# Minibinder designs against an AsnC family transcriptional regulator

The target was a bacterial AsnC family transcriptional regulator.

Target sequence: MTDLLNLLKQNARLSNEQLADMLGMTTEAVSAEIADLEKKGIICGYTTIINEELIEDTGEVEALIELRVTPKHDTGFDDVAKTIMLYDEVESVSLMSGKYDLALTVKGKSLKEVAMFVSQRLSAMDGVLATATSFVLKRYKDKNILIEGEEKDERSMVW

Starting binder: SKEERAKAKIREEVFAAGAVFLKGQDYSKAEIKKIIRQLIEKAKRQNGAPGLPFTDEDVNELYRKLMAQ

Predicted structure:
């Protein structure tokens, strides 16, 4: 993968000027390359990893949900995955090897809301044979970002 | 009272989560009770009541209700 993409994966808040200096490029070239990567869909989006336990009044609940799904003849698991990925409650959907076919993460306002989403929306879908749900009790690390109050590595170890 | 309503809401939320959580899982009685306690603590924080007391009998009742499903 390009050095630009690796730097952005580590810290997407780096300015075009900082990236240009690190890569030996002009700021214009960095800007143009980022725009091209976004246009091609190589960069799909940006987001922020938040420790929600430190926010007063957060109510969000997260669950890991695994689905066993009857594969369609020509589409495999895509029909179910494409339906599920459109739900706002669903933060991720992955096709998995192993006992379960799809793994997804879901967020909601309460334990009950997430439980109802699983029972009423996911378990009731055509082709969903079984569900296994695990509620997230604590997050330690996500996308290589430390969430639990351990020392954060502010320097890249790659150079 | 406010505490009674909060406790009832937390029980309902933990029961709903437990019913979904236990589906497709093979946990021991001890593991289920441990998870119930963890879910209670999560639900307390979500409801702004982190110090609200839940006894071993509260956990046992939730366990019995979940296993009766």
């Amino acid at each position: 993968m390009t050095d630009l993409l690796n730097l952005l994966k580590q810290n997407a808040r780096l300015s075009n000027e900082q990236l240009a200096d690190m890569l030996g490029m002009t700021t214009e070239a960095v800007s143009a390359e980022i725009a091209d990567l976004e246009k091609k869909g190589i960069i799909c989006g940006y987001t922020t990893i938040i420790n929600e336990e430190l926010i007063e009044d957060t109510g969000e609940v997260e669950a890991l949900i695994e689905l066993r799904v009857t594969p369609k003849h020509d589409t495999g698991f895509d029909d179910v995955a494409k339906t599920i990925m459109l739900y706002d409650e669903v933060e991720s959907v992955s096709l998995m090897s192993g006992k379960y076919d799809l793994a997804l993460t879901v967020k909601g306002k309460s334990l009950k809301e997430v439980a109802m989403f699983v029972s009423q929306r996911l378990s009731a879908m055509d082709g969903v044979l079984a569900t296994a749900t695990s509620f997230v009790l604590k997050r330690y690390k996500d996308k290589n970002i430390l969430i639990e109050g351990e020392e954060k590595d502010e320097r890249s170890m790659v150079w | 009272s406010k505490e009674e309503r909060a406790k009832a809401k937390i029980r309902e939320e933990v029961f709903a989560a437990g019913a979904v959580f236990l589906k497709g899982q093979d946990y021991s009685k001890a593991e289920i009770k441990k998870i119930i306690r963890q879910l209670i603590e999560k639900a307390k924080r979500q409801n702004g009541a982190p110090g609200l007391p839940f006894t071993d009998e509260d956990v046992n009742e939730l366990y019995r209700k979940l296993m009766a499903q």

All structures and binding outcomes here were computed, and none was measured.

## 1. K65M

After K65M, the predicted affinity was much higher, and this became the working design. Neither lysine nor methionine at this site in the binder's third helix kept any steady contact with the target, so the contacts left the gain unexplained.

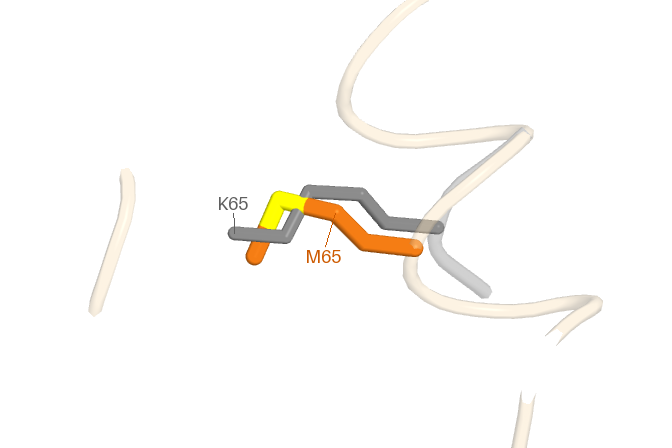
K65M, with no target residue near enough to draw; close-ups show old side chains in gray, new ones in orange and target residues in blue. The close-ups each come from a single predicted structure, whose polar contacts are dashed; some don't hold up in repeat predictions, and the text doesn't count them.

## 2. A17D/K23R

Compared with the working design, A17D/K23R showed a large predicted loss of affinity. No reliable bound structure emerged. Ala17, in the binder's first helix, had rested against target Leu111 and Phe135, while loop residue Lys23 only grazed the target. A charge against that hydrophobic patch was the likelier problem.

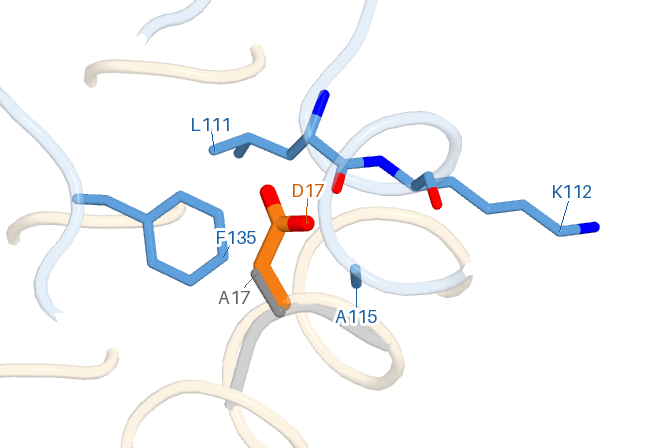
A17D overlaid on the earlier pose, near target Leu111 and Phe135.

## 3. A17K/L39V

With A17K/L39V, predicted binding weakened sharply. The binder could not be placed with confidence. Its Ala17 and second-helix Leu39 had both touched target Leu111 and Phe135, so a long, charged lysine, a shorter valine or both could have spoiled the fit.

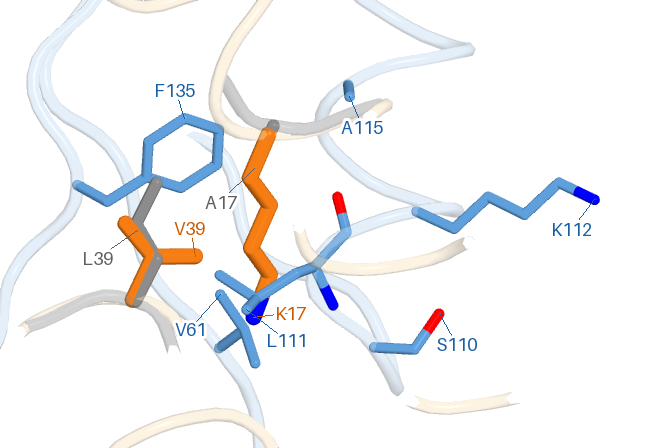
A17K/L39V overlaid on the earlier pose, near target Leu111 and Phe135.

## 4. E13M/A17N

The E13M/A17N variant's affinity was estimated to be far below the working design's. Again the pose was uncertain. Binder Glu13 had lain against target Lys112, so its loss may have mattered. Still, aspartate, lysine and now neutral asparagine at binder position 17 suggested little tolerance for larger, polar residues, though none was tested alone.

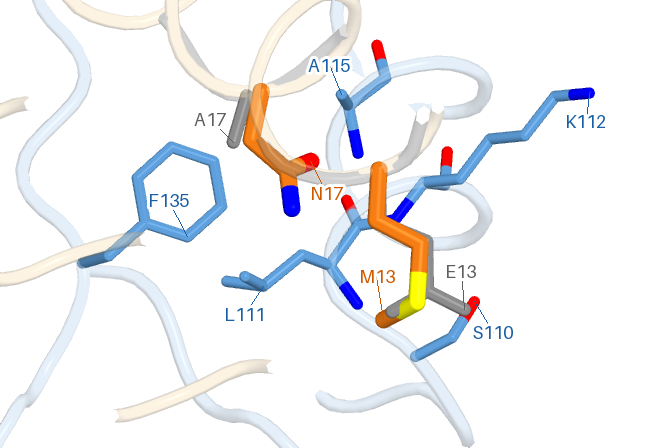
E13M/A17N overlaid on the earlier pose, near target Leu111, Lys112 and Phe135.

## 5. R45S/Q46K

R45S/Q46K was predicted to bind more loosely. In the binder's second helix, Ser45 gave up arginine's faint contact with target Glu53. Lys46 kept glutamine's hydrogen bond to the target's Gly59 backbone and its contact with Val61, but binder Lys42 left target Leu111. That lost packing may have contributed.

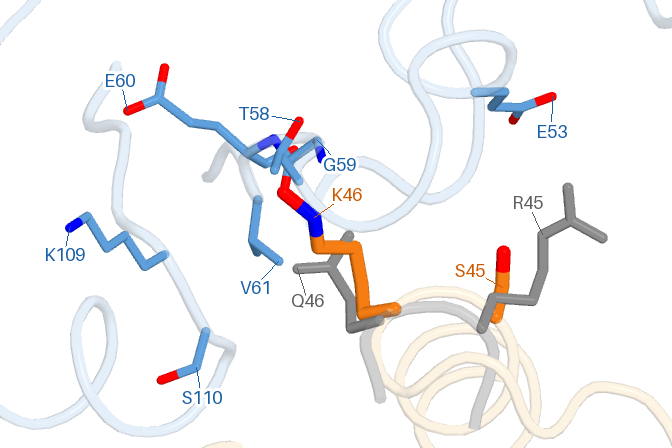
R45S/Q46K near target Glu53, Gly59 and Val61.

## 6. K23E/Q25M/K42Y

Introducing K23E/Q25M/K42Y gave looser predicted binding. Binder loop residues Glu23 and Met25 turned glancing contacts into a hydrogen bond to target Thr131 and packing against Ala132, respectively. Tyr42 reached target Val61 and Leu137 as well as Leu111. These added contacts did not account for the loss.

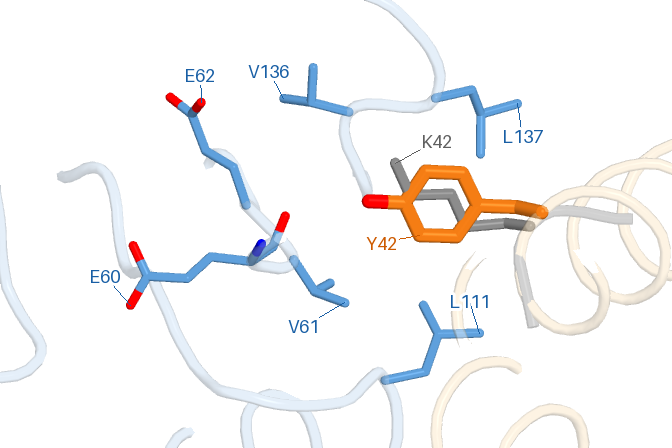
K42Y near target Val61, Leu111 and Leu137.

## 7. F21T/L22A/K42L

After F21T/L22A/K42L, the predicted affinity was higher, and this became the working design. Binder Leu42 bridged target Leu111 and Leu137, where lysine had reached only Leu111. In the first helix, Thr21 traded phenylalanine's contact with target Ser134 for a light touch on Thr133 and Phe135, and position 22 stayed out of contact. Binder Glu13 also gained packing against target Leu111 and hydrogen bonds to the Leu111 and Lys112 backbone.

Leucine plausibly suited the hydrophobic surface, but no replacement could be credited individually.

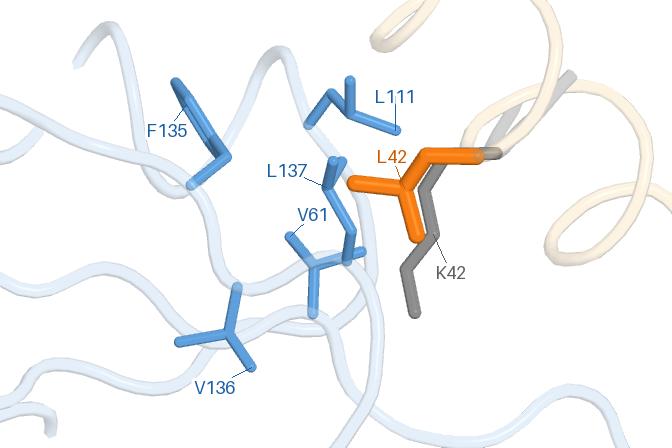
K42L near target Leu111 and Leu137.

## 8. L39W

Against the working design, L39W showed a large predicted loss of affinity. Tryptophan kept target Phe135 but lost Leu111. Binder Leu42 and Arg45 parted from target Leu137, and binder Gln46 lost its hydrogen bond to the Lys109 backbone, although binder Thr21 gained one to the Thr133 backbone. The bulky ring probably pushed the second helix out of place.

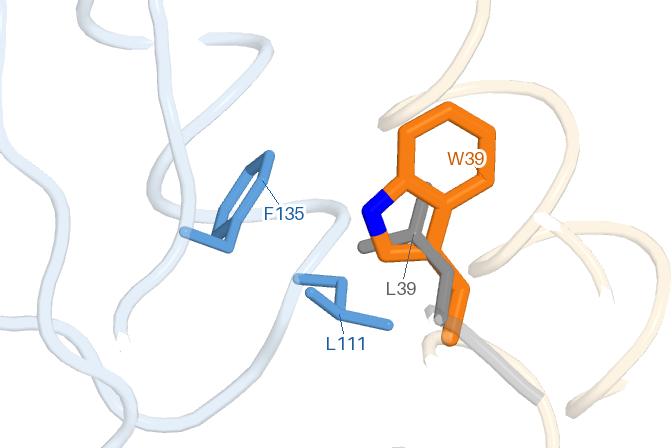
L39W near target Leu111 and Phe135.

## 9. A16L/G48K

With A16L/G48K, predicted binding improved, and both replacements entered the working design. Binder Leu16 lay against target Lys112 as alanine had, presumably covering more of its hydrocarbon stem. In the binder loop, Lys48 hydrogen-bonded to the target's Glu56 backbone, where glycine had only brushed Thr58. Either could have helped, and the gain came despite binder Glu13 losing its recently acquired contacts.

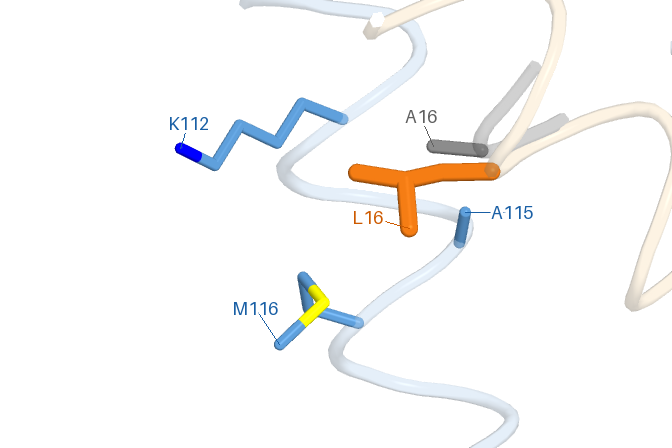
A16L near target Lys112, Ala115 and Met116.

## 10. K23A/Q46R/K48G

The K23A/Q46R/K48G variant's affinity was estimated to be lower than the working design's. Binder Arg46 formed a salt bridge with target Glu53 and a hydrogen bond to the Glu60 backbone, replacing glutamine's bond to Lys109. Gly48 lost the bond to target Glu56, binder Ala43 left target Leu111, and position 23 remained marginal. The new salt bridge apparently could not compensate.

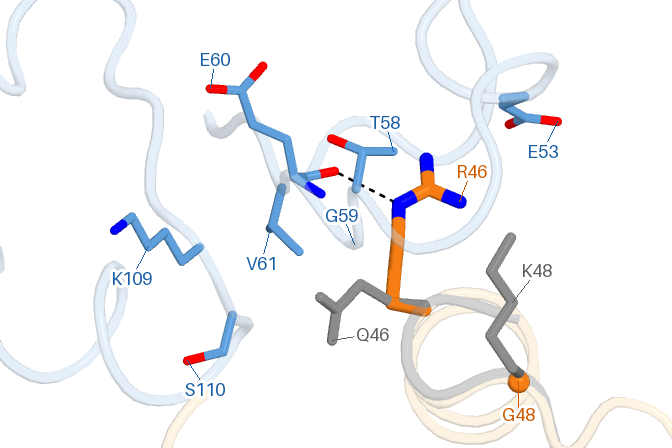
Q46R/K48G near target Glu53, Glu60 and Lys109.

## 11. Q46L

Q46L was predicted to bind far more loosely. Leucine touched target Gly59, Val61 and Leu111, but its side chain could not replace glutamine's hydrogen bond to the Lys109 backbone. Binder Leu42 and Ala43 lost target Leu111, though Glu13 regained it, and binder Gln25 lost its bond to the Thr131 backbone. This lone replacement suggested that glutamine helped seat the wider interface.

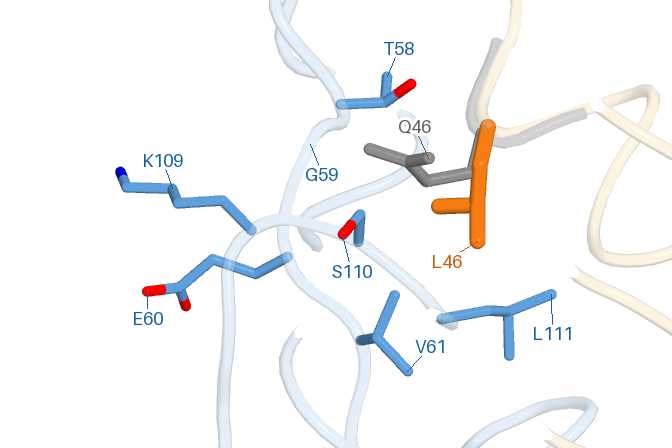
Q46L near target Val61, Lys109 and Leu111.

## 12. Q38N/L39F/R45D

Introducing Q38N/L39F/R45D gave much looser predicted binding. Binder Asn38 and Phe39 kept their predecessors' partners, but Asp45 lost arginine's hydrogen bond to the target's Leu137 backbone. Binder Gln25, Leu42 and Ala43 also shed contacts, while the Gln46 backbone gained a bond to target Thr58. Crowding by phenylalanine and the loss of arginine were both plausible causes.

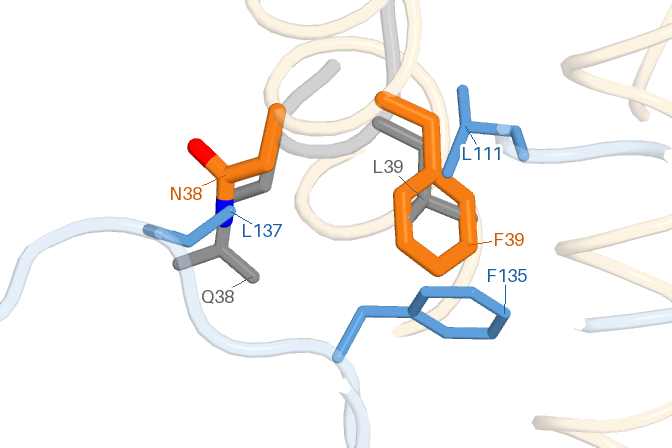
Q38N/L39F near target Leu111, Phe135 and Leu137.

## 13. V20P/A43E

After V20P/A43E, the predicted affinity was far lower. No dependable complex was modelled. Binder Val20 had nestled among target Ala115, Val118, Thr133 and Phe135, and binder Ala43 against Leu111. Proline could have distorted the first helix, and glutamate would have put a charge beside a hydrophobic residue.

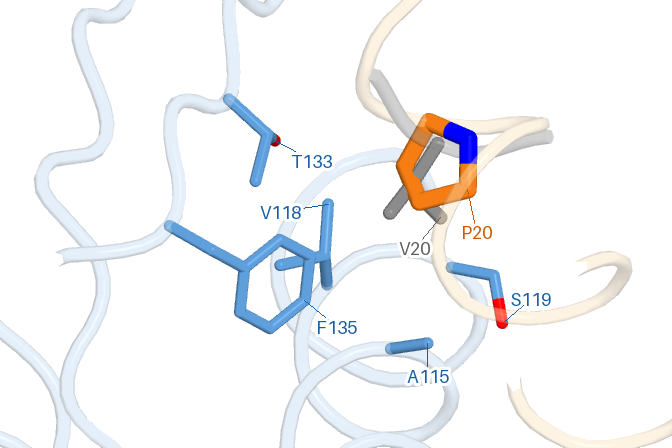
V20P overlaid on the earlier pose, near target Ala115, Val118, Thr133 and Phe135.

## 14. Q25T/K48G

Relative to the working design, Q25T/K48G showed a predicted loss of affinity. Binder Gln25 and Lys48 had hydrogen-bonded to the target backbone at Thr131 and Glu56, respectively. Neither replacement held a steady contact, probably for lack of reach.

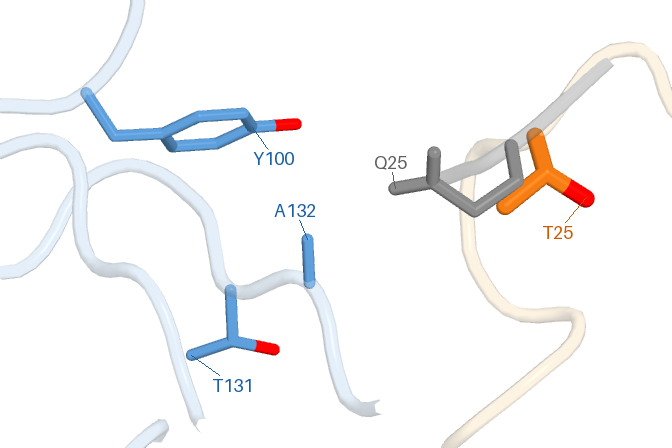
Q25T near target Tyr100, Thr131 and Ala132.

## 15. E4A/Q46E

With E4A/Q46E, predicted binding weakened. Binder position 4 had no steady contact either way. Glu46 kept target Val61 but bonded to the Leu111 backbone instead of Lys109. Binder Gln25, Leu42 and Ala43 lost contacts, although Glu13 reached target Leu111 and Arg45 paired with target Glu53. Glutamate lacks glutamine's side-chain hydrogen-bond donor, which may have shifted the fit.

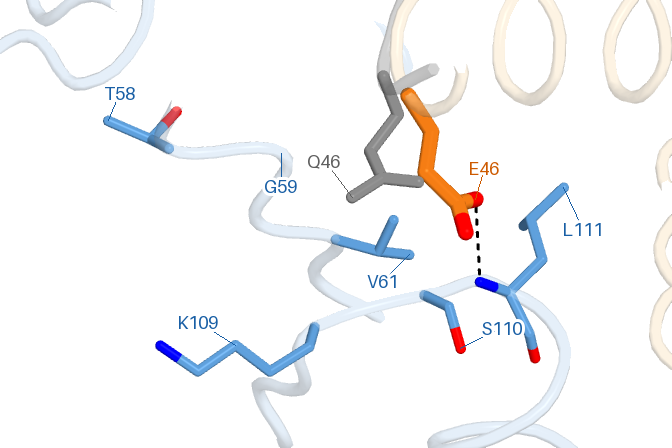
Q46E near target Val61, Lys109 and Leu111.

## 16. L39P/R45Y/Q46E

The L39P/R45Y/Q46E variant's affinity was estimated to be far below the working design's. Its placement on the target was unresolved. Proline probably disrupted the binder's second helix where Leu39 had met target Leu111 and Phe135, and the other replacements removed residues bonded to the target backbone at Leu137 and Lys109.

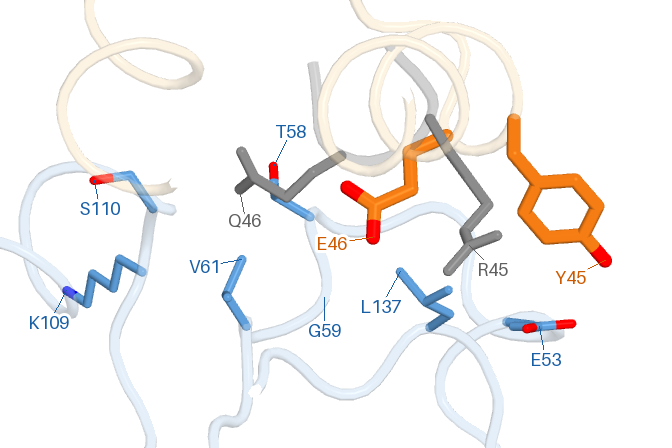
R45Y/Q46E overlaid on the earlier pose, near target Val61, Lys109 and Leu137.

## 17. E13D/Q25E/L39F

E13D/Q25E/L39F was predicted to bind far more loosely. Binder Asp13 settled against target Leu111, and Glu25 hydrogen-bonded to target Tyr100 instead of Thr131. Phe39 kept target Phe135 but lost Leu111, while binder Leu42 left Leu137 and Ala43 left Leu111. The resemblance to L39W pointed to aromatic bulk, though the other replacements may have contributed.

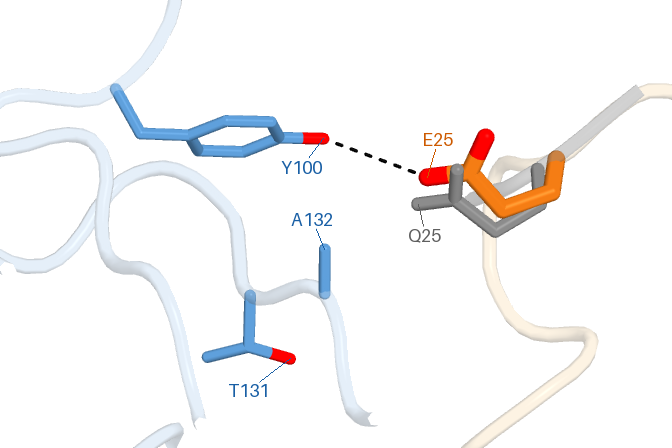
Q25E near target Tyr100, Thr131 and Ala132.

## What this target wants

The best was design 9, carrying A16L/F21T/L22A/K42L/G48K/K65M. It had a confidently modelled interface and was predicted to bind far better than the starting binder.

Final binder: SKEERAKAKIREEVFLAGAVTAKGQDYSKAEIKKIIRQLIELAKRQNKAPGLPFTDEDVNELYRMLMAQ

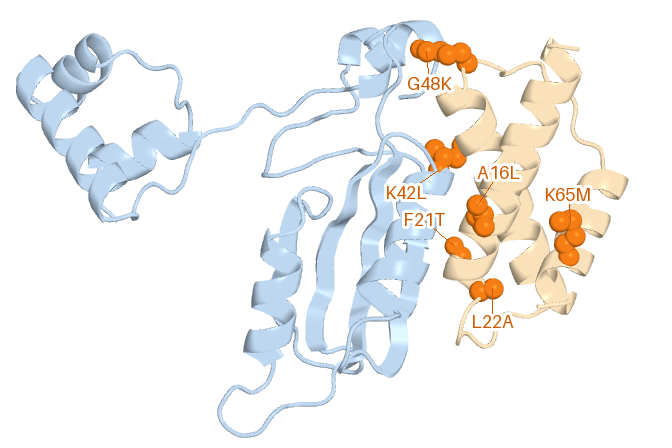
The final complex, with the target in pale blue, the binder in pale orange and side chains changed from the start as orange spheres.

The predictions favored small or aliphatic side chains over the target's hydrophobic patch around Leu111, Val118, Phe135 and Leu137, supplied by binder Ala17, Val20, Leu39, Leu42 and Ala43. Beside it, binder Leu16 lay against target Lys112, which formed a salt bridge with binder Glu12, and binder Gln38 touched target Leu137.

Around the edge, they favored long polar side chains, with hydrogen bonds to the target backbone: binder Gln25 to Thr131, Arg45 to Leu137, Gln46 to Lys109 and Lys48 to Glu56. They also favored methionine at binder position 65, for reasons the interface did not reveal.

They disfavored larger polar residues at binder position 17, aromatics or other departures from leucine at 39, every tested replacement of Gln46, and prolines in the contacting helices. Among these warnings, only L39W and Q46L were tested alone, so the rest were inferred from combined replacements.